The target is holo-[acyl-carrier-protein] synthase from Phoenicibacter congonensis.

Target sequence: MQEVVDQALSIHTNSEKLGLGVDVVGIEHFKTICKRTPSFTKKMFSAAEITYANKKAEPEIHLAARFAAKEAVLKALGVGFAKGVGYRDVEVKVDKSGMPRALLYNEAQKIAEKLGVTDIPISISHTKTEAVCVAIAITKASIEAKEKTKVAANEVTEQFKALRKGL

Starting minibinder sequence: SRKMTEEDLIELTKEIVLEAENPEELMRDLRDLSLLFVKQNDVIVSMAIYFDEDGNPIVFVETSPDDDLFQ

Predicted starting complex, target first:
């Protein structure tokens, strides 16, 4: 539906009302970092994320996708890595339907709560060479603006219908 | 021969955000556009997209060589 687009159009630009993040990660470069720096994976991912990836034929592809997701989510929140926000503050979990979900912890969670974020849908994909994620931060402000827009549109529509009938 | 510039990426991203019919379409189209840009330019990319008071999209793009994982 138009829900996300309507919410995005209604949000004023500032660090508290954020829309979308996109991040692309090179899979071979990601693999190289994991190999060169053995502690990297443990520092960046939760145990659950590592366990999930290790069940797959090419674990590093799935970890690269999760890295892209962490970046995309933090960009959608407008925070980057300021104020003690880290990659482990964002965890990607796959739900029962197989759909990836972003979970927030620690400073990222506090920031999202302050911004009024109610949901963060994500889309993850990869090719043989890149992993990509798009994230959308949906806020209370965007929901409230959508409700006001809907009410206002209805009122204008009814006024227009009344004018046409009088003609 | 038609290589997408960063300016092209920004312009197309604005169009996608304004024209998308639903969140699934929006995320898919941004994914595909970003991957095309990366392939054509041999760089990695990230974007942050926000909206001004009038509802116009503002797109921030960061590109870097493939060997720079942290942006």
């Amino acid at each position: 539906m138009q829900e996300v687009v309507d919410q995005a159009l209604s949000i004023h630009t500032n660090s508290e009302k954020l829309g979308l993040g996109v991040d692309v990660v090179g899979i071979e470069h990601f693999k190289t970092i994991c190999k060169r720096t053995p502690s990297f994976t443990k520092k960046m991912f939760s145990a659950a994320e590592i366990t999930y990836a290790n069940k797959k034929a090419e674990p590093e592809i799935h970890l690269a996708a999760r890295f892209a997701a962490k970046e995309a989510v933090l960009k959608a929140l407008g925070v980057g890595f300021a104020k003690g926000v880290g990659y482990r503050d964002v965890e990607v979990k796959v739900d029962k339907s197989g759909m990836p979900r972003a979970l927030l912890y620690n400073e990222a969670q506090k920031i999202a709560e302050k911004l009024g974020v109610t949901d963060i849908p994500i889309s993850i994909s990869h090719t043989k060479t890149e992993a990509v994620c798009v994230a959308i931060a949906i806020t209370k402000a965007s929901i409230e603006a959508k409700e006001k827009t809907k009410v206002a549109a209805n009122e204008v529509t009814e006024q227009f219908k009344a004018l046409r009938k009088g003609l | 021969s038609r290589k997408m510039t960063e300016e092209d990426l920004i312009e197309l991203t604005k169009e996608i955000v304004l024209e998308a019919e639903n969140p699934e379409e929006l995320m898919r189209d941004l994914r595909d556009l970003s991957l095309l840009f990366v392939k054509q330019n041999d760089v990695i990319v990230s974007m942050a997209i926000y909206f001004d008071e009038d509802g116009n999209p503002i797109v921030f793009v960061e590109t870097s060589p493939d060997d720079d994982l942290f942006q």

All structures here are computed rather than measured, so every effect on binding is a prediction.

## Variant 1: E21D

Introducing E21D into the binder leaves its predicted affinity about the same. E21 sits in a loop and only grazes target Q2, and the shorter aspartate keeps the charge but makes no lasting contact. There seems to be little to lose here. The starting sequence remains the best design so far.

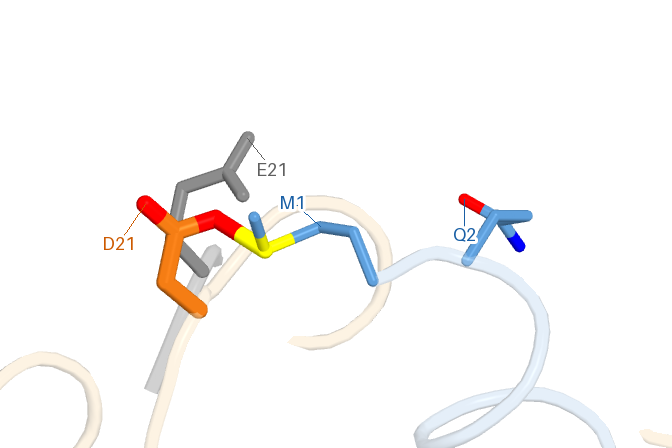
E21D beside target M1 and Q2, with the old side chain in gray, the new one in orange and target residues in blue. These views use one predicted model apiece and draw its polar contacts as dashes; the text counts only contacts that most of the models share.

## Variant 2: F51Y

With F51Y, the modeled association with the target seems to hold. In the binder's first strand, F51 rests against target L9 and L20. Tyrosine lies against target K17 and L18 instead and makes a backbone hydrogen bond to S15. Elsewhere, binder L12 meets target F160 and binder E15 hydrogen-bonds to target T157. The two aromatic rings appear to support comparable arrangements, and the mutation is not kept.

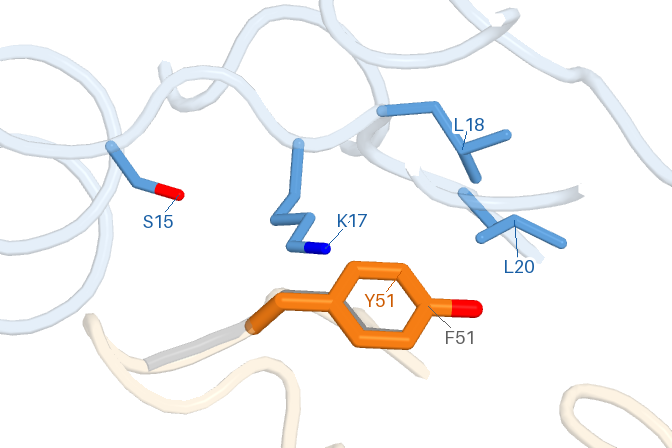
F51Y with target S15, K17, L18 and L20, the old binder overlaid on the new pose.

## Variant 3: V45F

The V45F mutation reduces predicted affinity. V45, in the first strand, touches target V24 and pairs with it through a backbone hydrogen bond. Phenylalanine preserves both interactions and also reaches target V22, while binder L30 loses its own contact with V22. The larger ring may crowd a spot that L30 already fills well. New contacts elsewhere, with target V24 and T149, apparently do not compensate, and V45 stays.

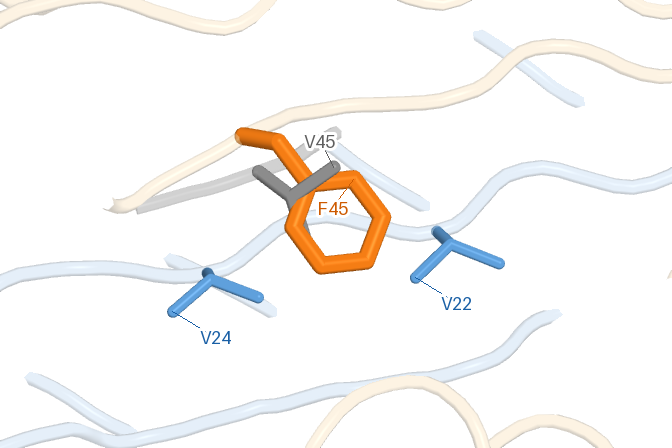
V45F with target V22 and V24, the old binder overlaid on the new pose.

## Variant 4: L35A

In silico, the L35A variant's affinity falls far below that of the best design so far. L35 extends from the binder's second helix onto target V132, a hydrophobic strand residue, whereas alanine holds no stable contact. The binder shifts, gaining a hydrogen bond from its S46 to target K75 and losing the one from its D67 backbone to target H29. Leucine probably helps seat the helix on the target's sheet, and it is retained.

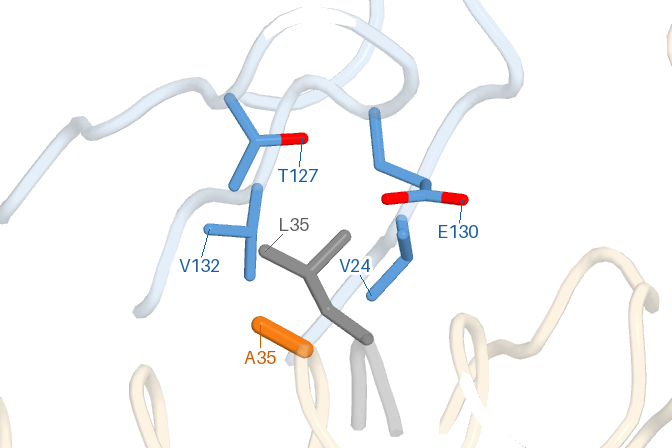
L35A among target V24, T127, E130 and V132.

## Variant 5: I58P

Compared with the best design so far, I58P is predicted to bind much worse. I58, in the binder's second strand, has no persistent target contact. Proline touches target I11, and binder F51 gains a contact with target A145, so the contacts do not explain the drop. A likely cause lies within the binder, since proline lacks a backbone amide hydrogen and tends to disrupt strands. I58 stays.

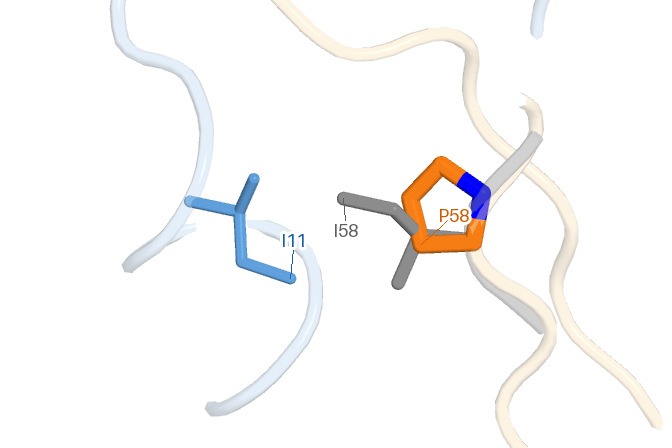
I58P with target I11, the old binder overlaid on the new pose.

## Variant 6: L30Y

Set against the best design so far, L30Y is expected to bind far more weakly. L30, in the second helix, nestles against target V22 and V134. With tyrosine, the binder cannot be placed reliably, so its new contacts are unknown. A bulky ring with a polar hydroxyl plausibly does not fit against these two valines. The mutation is dropped.

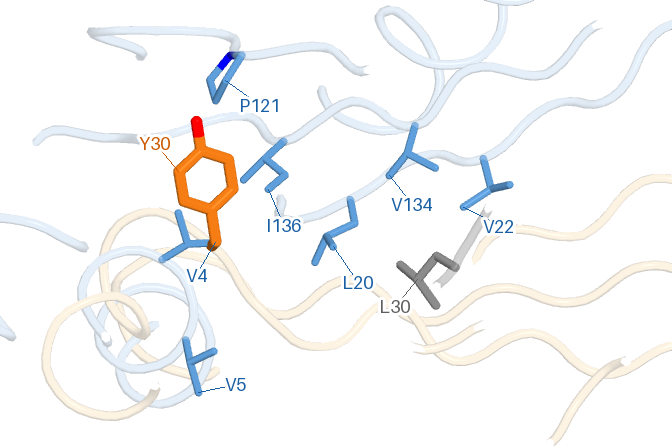
L30Y overlaid on the earlier design's pose, with target residues including L20, V22, V134 and I136.

## Variant 7: L35E

Introducing L35E sharply lowers the binder's predicted affinity. Glutamate still touches target V132, as leucine does, and adds a hydrogen bond to target S125. The pose moves, with binder S46 leaving target D23 and hydrogen-bonding to target K75 and the V22 backbone. Taking a charge out of water and setting it against valine likely costs more than these bonds return. L35 stays.

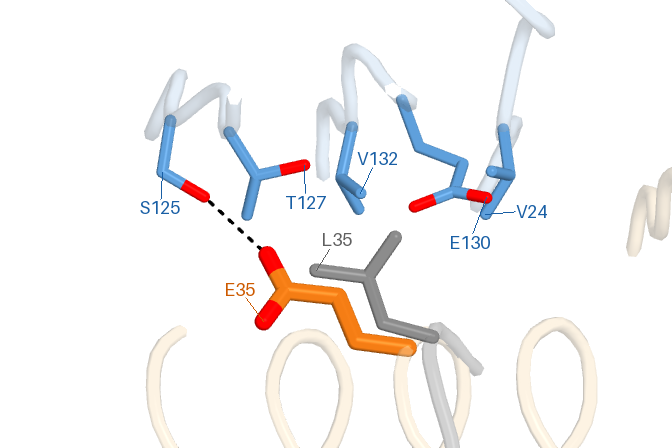
L35E among target V24, S125, T127, E130 and V132.

## Variant 8: E53Y

With E53Y, predicted binding seems essentially unchanged. Binder E53 is a loop residue that just brushes target H12, while tyrosine leans on target I11. An aromatic ring suits that hydrophobic partner, but the contact may be too peripheral to matter. The mutation is not carried forward.

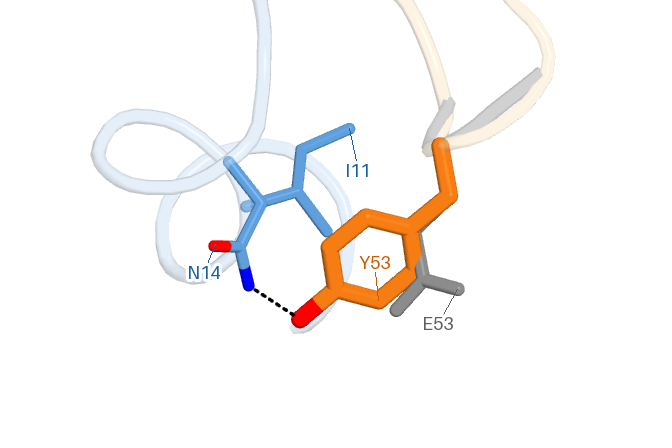
E53Y with target I11 and N14, the old binder overlaid on the new pose.

## Variant 9: L35Q

The L35Q mutation reduces computed affinity. Like glutamate, glutamine keeps the second helix in contact with target V132 and adds a hydrogen bond to target S125. Its penalty is milder than that of alanine or glutamate, perhaps because it preserves reach without adding charge. Together, the three variants suggest that this position needs both size and hydrophobicity. Leucine is retained.

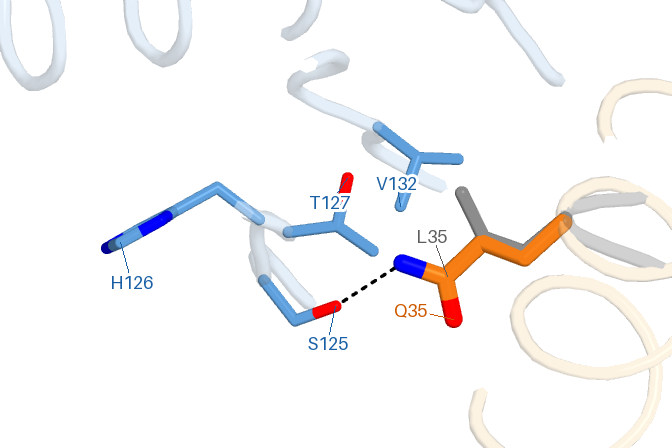
L35Q with target S125, H126, T127 and V132, the old binder overlaid on the new pose.

## Variant 10: F70H

In silico, the F70H variant's affinity is on par with that of the best design so far. F70, in the binder's C-terminal loop, lies against the target's aromatic F40, F67 and Y87. Histidine gives up that packing and makes a backbone hydrogen bond to Y87. Binder I44 also meets target V24, while binder D66 approaches the like-charged target E130. Either these changes offset one another or the phenyl ring contributes less than its contacts imply. The mutation is not adopted.

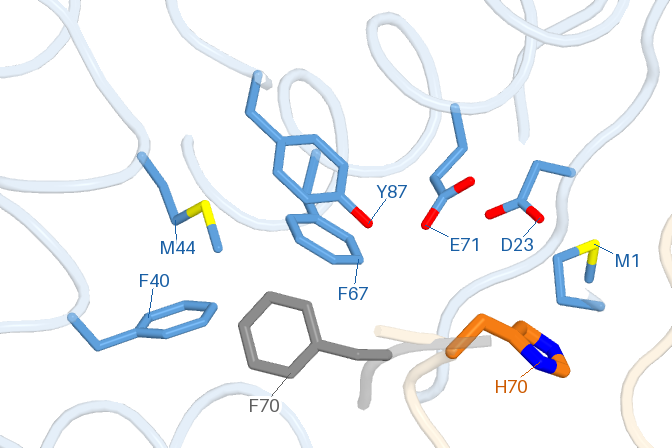
F70H with target residues including F40, F67, E71 and Y87.

## Variant 11: D67G

Compared with the best design so far, D67G is predicted to bind better. D67, also in the C-terminal loop, rests against target H29 and hydrogen-bonds to it through the backbone. Glycine keeps the bond without the packing, and binder I44 gains a contact with target V24. That contact also appears with V45F and F70H, so it is unlikely to explain the gain alone. Glycine may let the loop settle more comfortably, or removing a charge from this acidic stretch may help. D67G is carried forward as the best design so far.

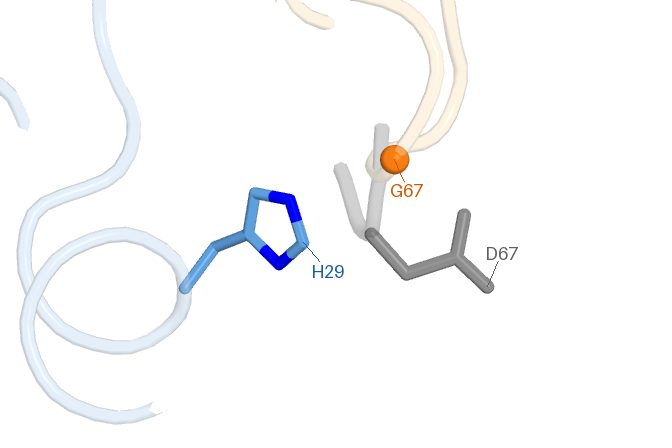
D67G with target H29, the old binder overlaid on the new pose.

## Variant 12: E53K

Set against the best design so far, which now carries D67G, the E53K variant is expected to bind about equally well. Neither glutamate nor lysine at this loop position stays in touch with the target. Tolerance of a charge reversal, as of tyrosine earlier, suggests that the position contributes little to the interface. E53 stays.

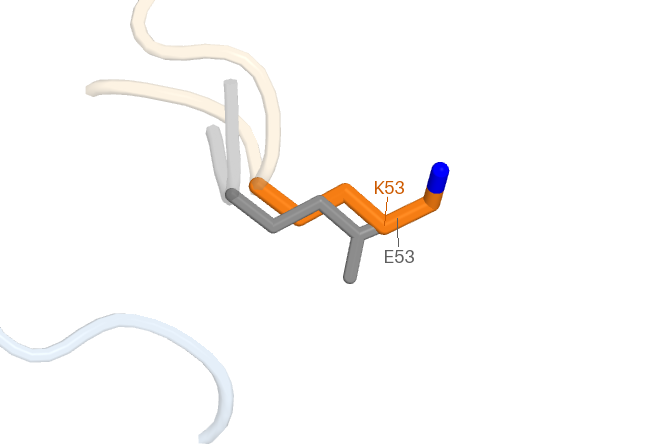
E53K, with no target residue near enough to be drawn.

## Variant 13: Y50I

Introducing Y50I lowers the binder's predicted affinity. In the best design so far, Y50 reaches from the first strand to target A8, H12, G19 and G78, and hydrogen-bonds to the backbone of target K75. Isoleucine only skims target L18, and binder I44 loses its contact with target V24. A short, branched side chain probably cannot replace the broad ring and its hydroxyl, though this variant does not separate their contributions. Y50 is retained.

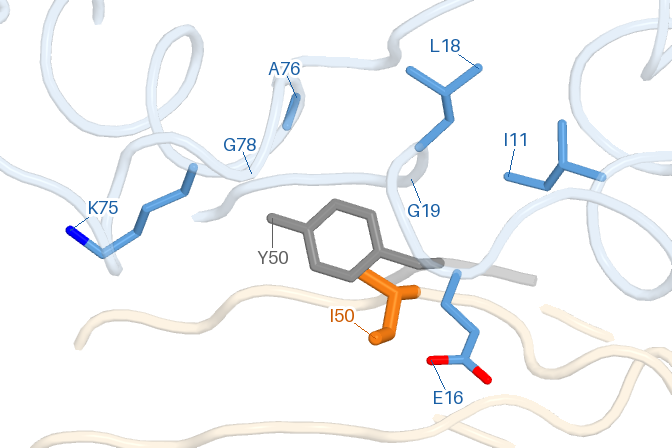
Y50I with target residues including L18, G19, K75 and G78.

## Variant 14: F60T

With F60T, the modeled association seems to deteriorate. From the binder's second strand, F60 covers V4, Q7, A8 and I11 along the target's N-terminal helix. Threonine maintains none of these contacts. Binder Y50 also loses its hydrogen bond to target K75 and its contact with G78, and binder I44 parts from target V24. Threonine generally suits strands, so the missing hydrophobic surface is the likelier cause. F60 stays.

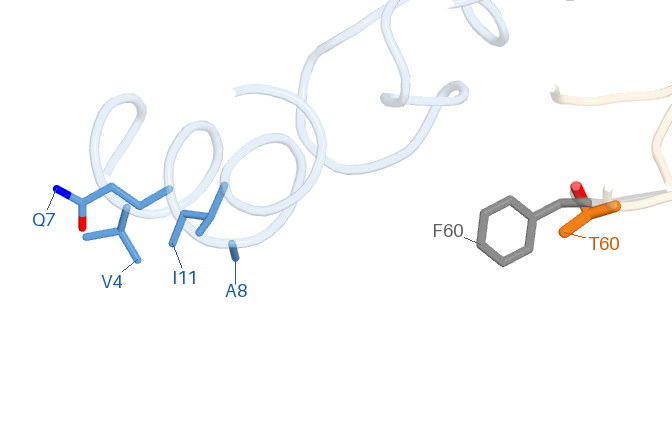
F60T facing target V4, Q7, A8 and I11.

## Variant 15: I49A

The I49A mutation reduces predicted affinity. In the first strand, both isoleucine and alanine touch target L20 and pair with its backbone, and in the variant binder L30 reaches L20 as well. No lost contact accounts for the result. Alanine presumably buries less hydrophobic surface or supports the binder's core less well, and the mutation is dropped.

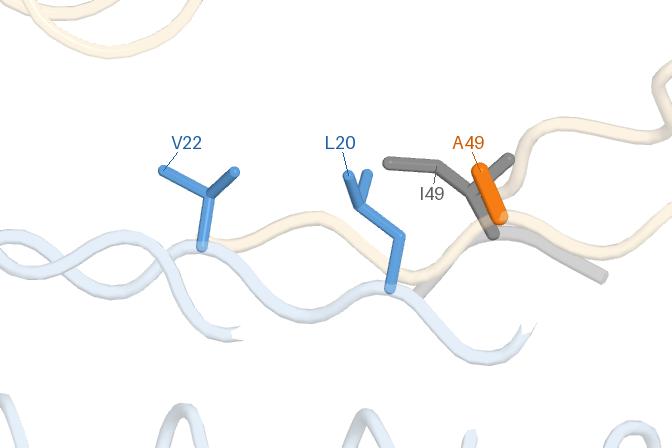
I49A beside target L20 and V22.

## Variant 16: F70P

In silico, the F70P variant's affinity improves over that of the best design so far. In that design, binder F70 contacts target F40 and F67, whereas proline sits against target I33 and F40. Nearby, binder D66 now meets target H29, and binder D68 touches target E71 and forms a salt bridge with target K75. Proline may hold the loop in a shape that brings these neighbors to the target while still offering a nonpolar surface. F70P is carried forward.

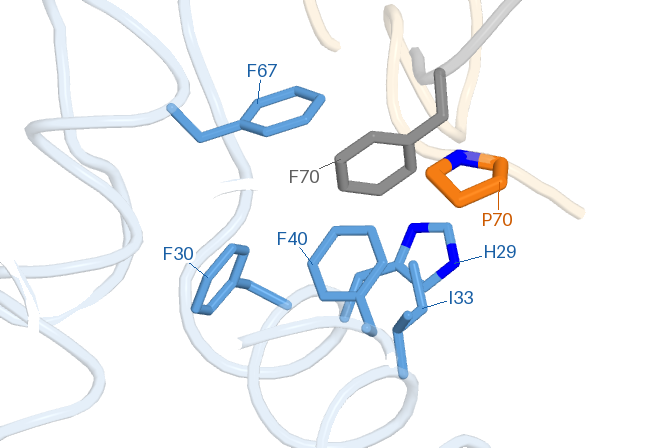
F70P among target H29, F30, I33, F40 and F67.

## The resulting design

The best design overall is D67G+F70P, which is predicted to bind better than the starting design and has a confidently modeled interface.

Final sequence: SRKMTEEDLIELTKEIVLEAENPEELMRDLRDLSLLFVKQNDVIVSMAIYFDEDGNPIVFVETSPDGDLPQ

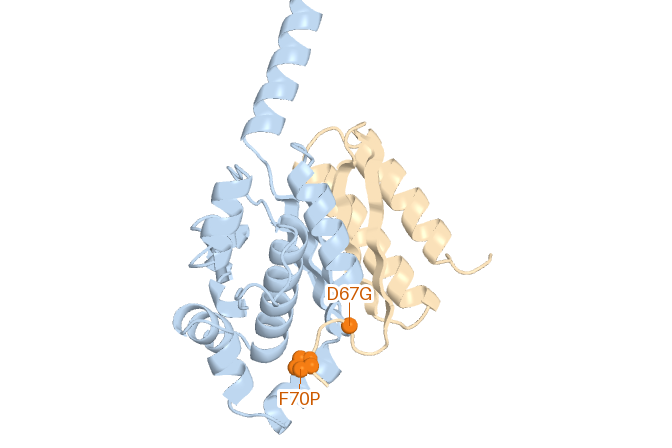
The whole D67G+F70P complex, with the target in pale blue, the binder in pale orange and the mutated side chains as orange spheres.

## What this target wants from a binder

The predictions favor a binder that pairs a strand with the target's sheet and covers its hydrophobic face with a helix. Binder V45, M47 and I49 make backbone hydrogen bonds to target V24, V22 and L20, respectively. Side-chain size still appears to matter, with valine preferred to phenylalanine at 45 and isoleucine to alanine at 49. On the binder's helix, leucine is favored at 30, against target V22 and V134, and at 35, against target V132. Binder L26, M27 and L69 also make hydrophobic contacts but remain untested.

Aromatic residues are favored at binder positions 50 and 60, where tyrosine reaches the target's K75 backbone and phenylalanine covers its N-terminal helix. Both predicted gains come from the binder's C-terminal loop, with glycine at 67 beside target H29 and proline at 70 against target I33 and F40, which suggests that loop shape counts for more than bulk there. Binder positions 21, 51 and 53 tolerate the mutations tried without benefiting.

The predictions argue most strongly against tyrosine at binder position 30, alanine or glutamate at 35, and proline in the strand at 58. They also disfavor trading the hydrophobic side chain at 35 for a polar one, even when it adds a hydrogen bond.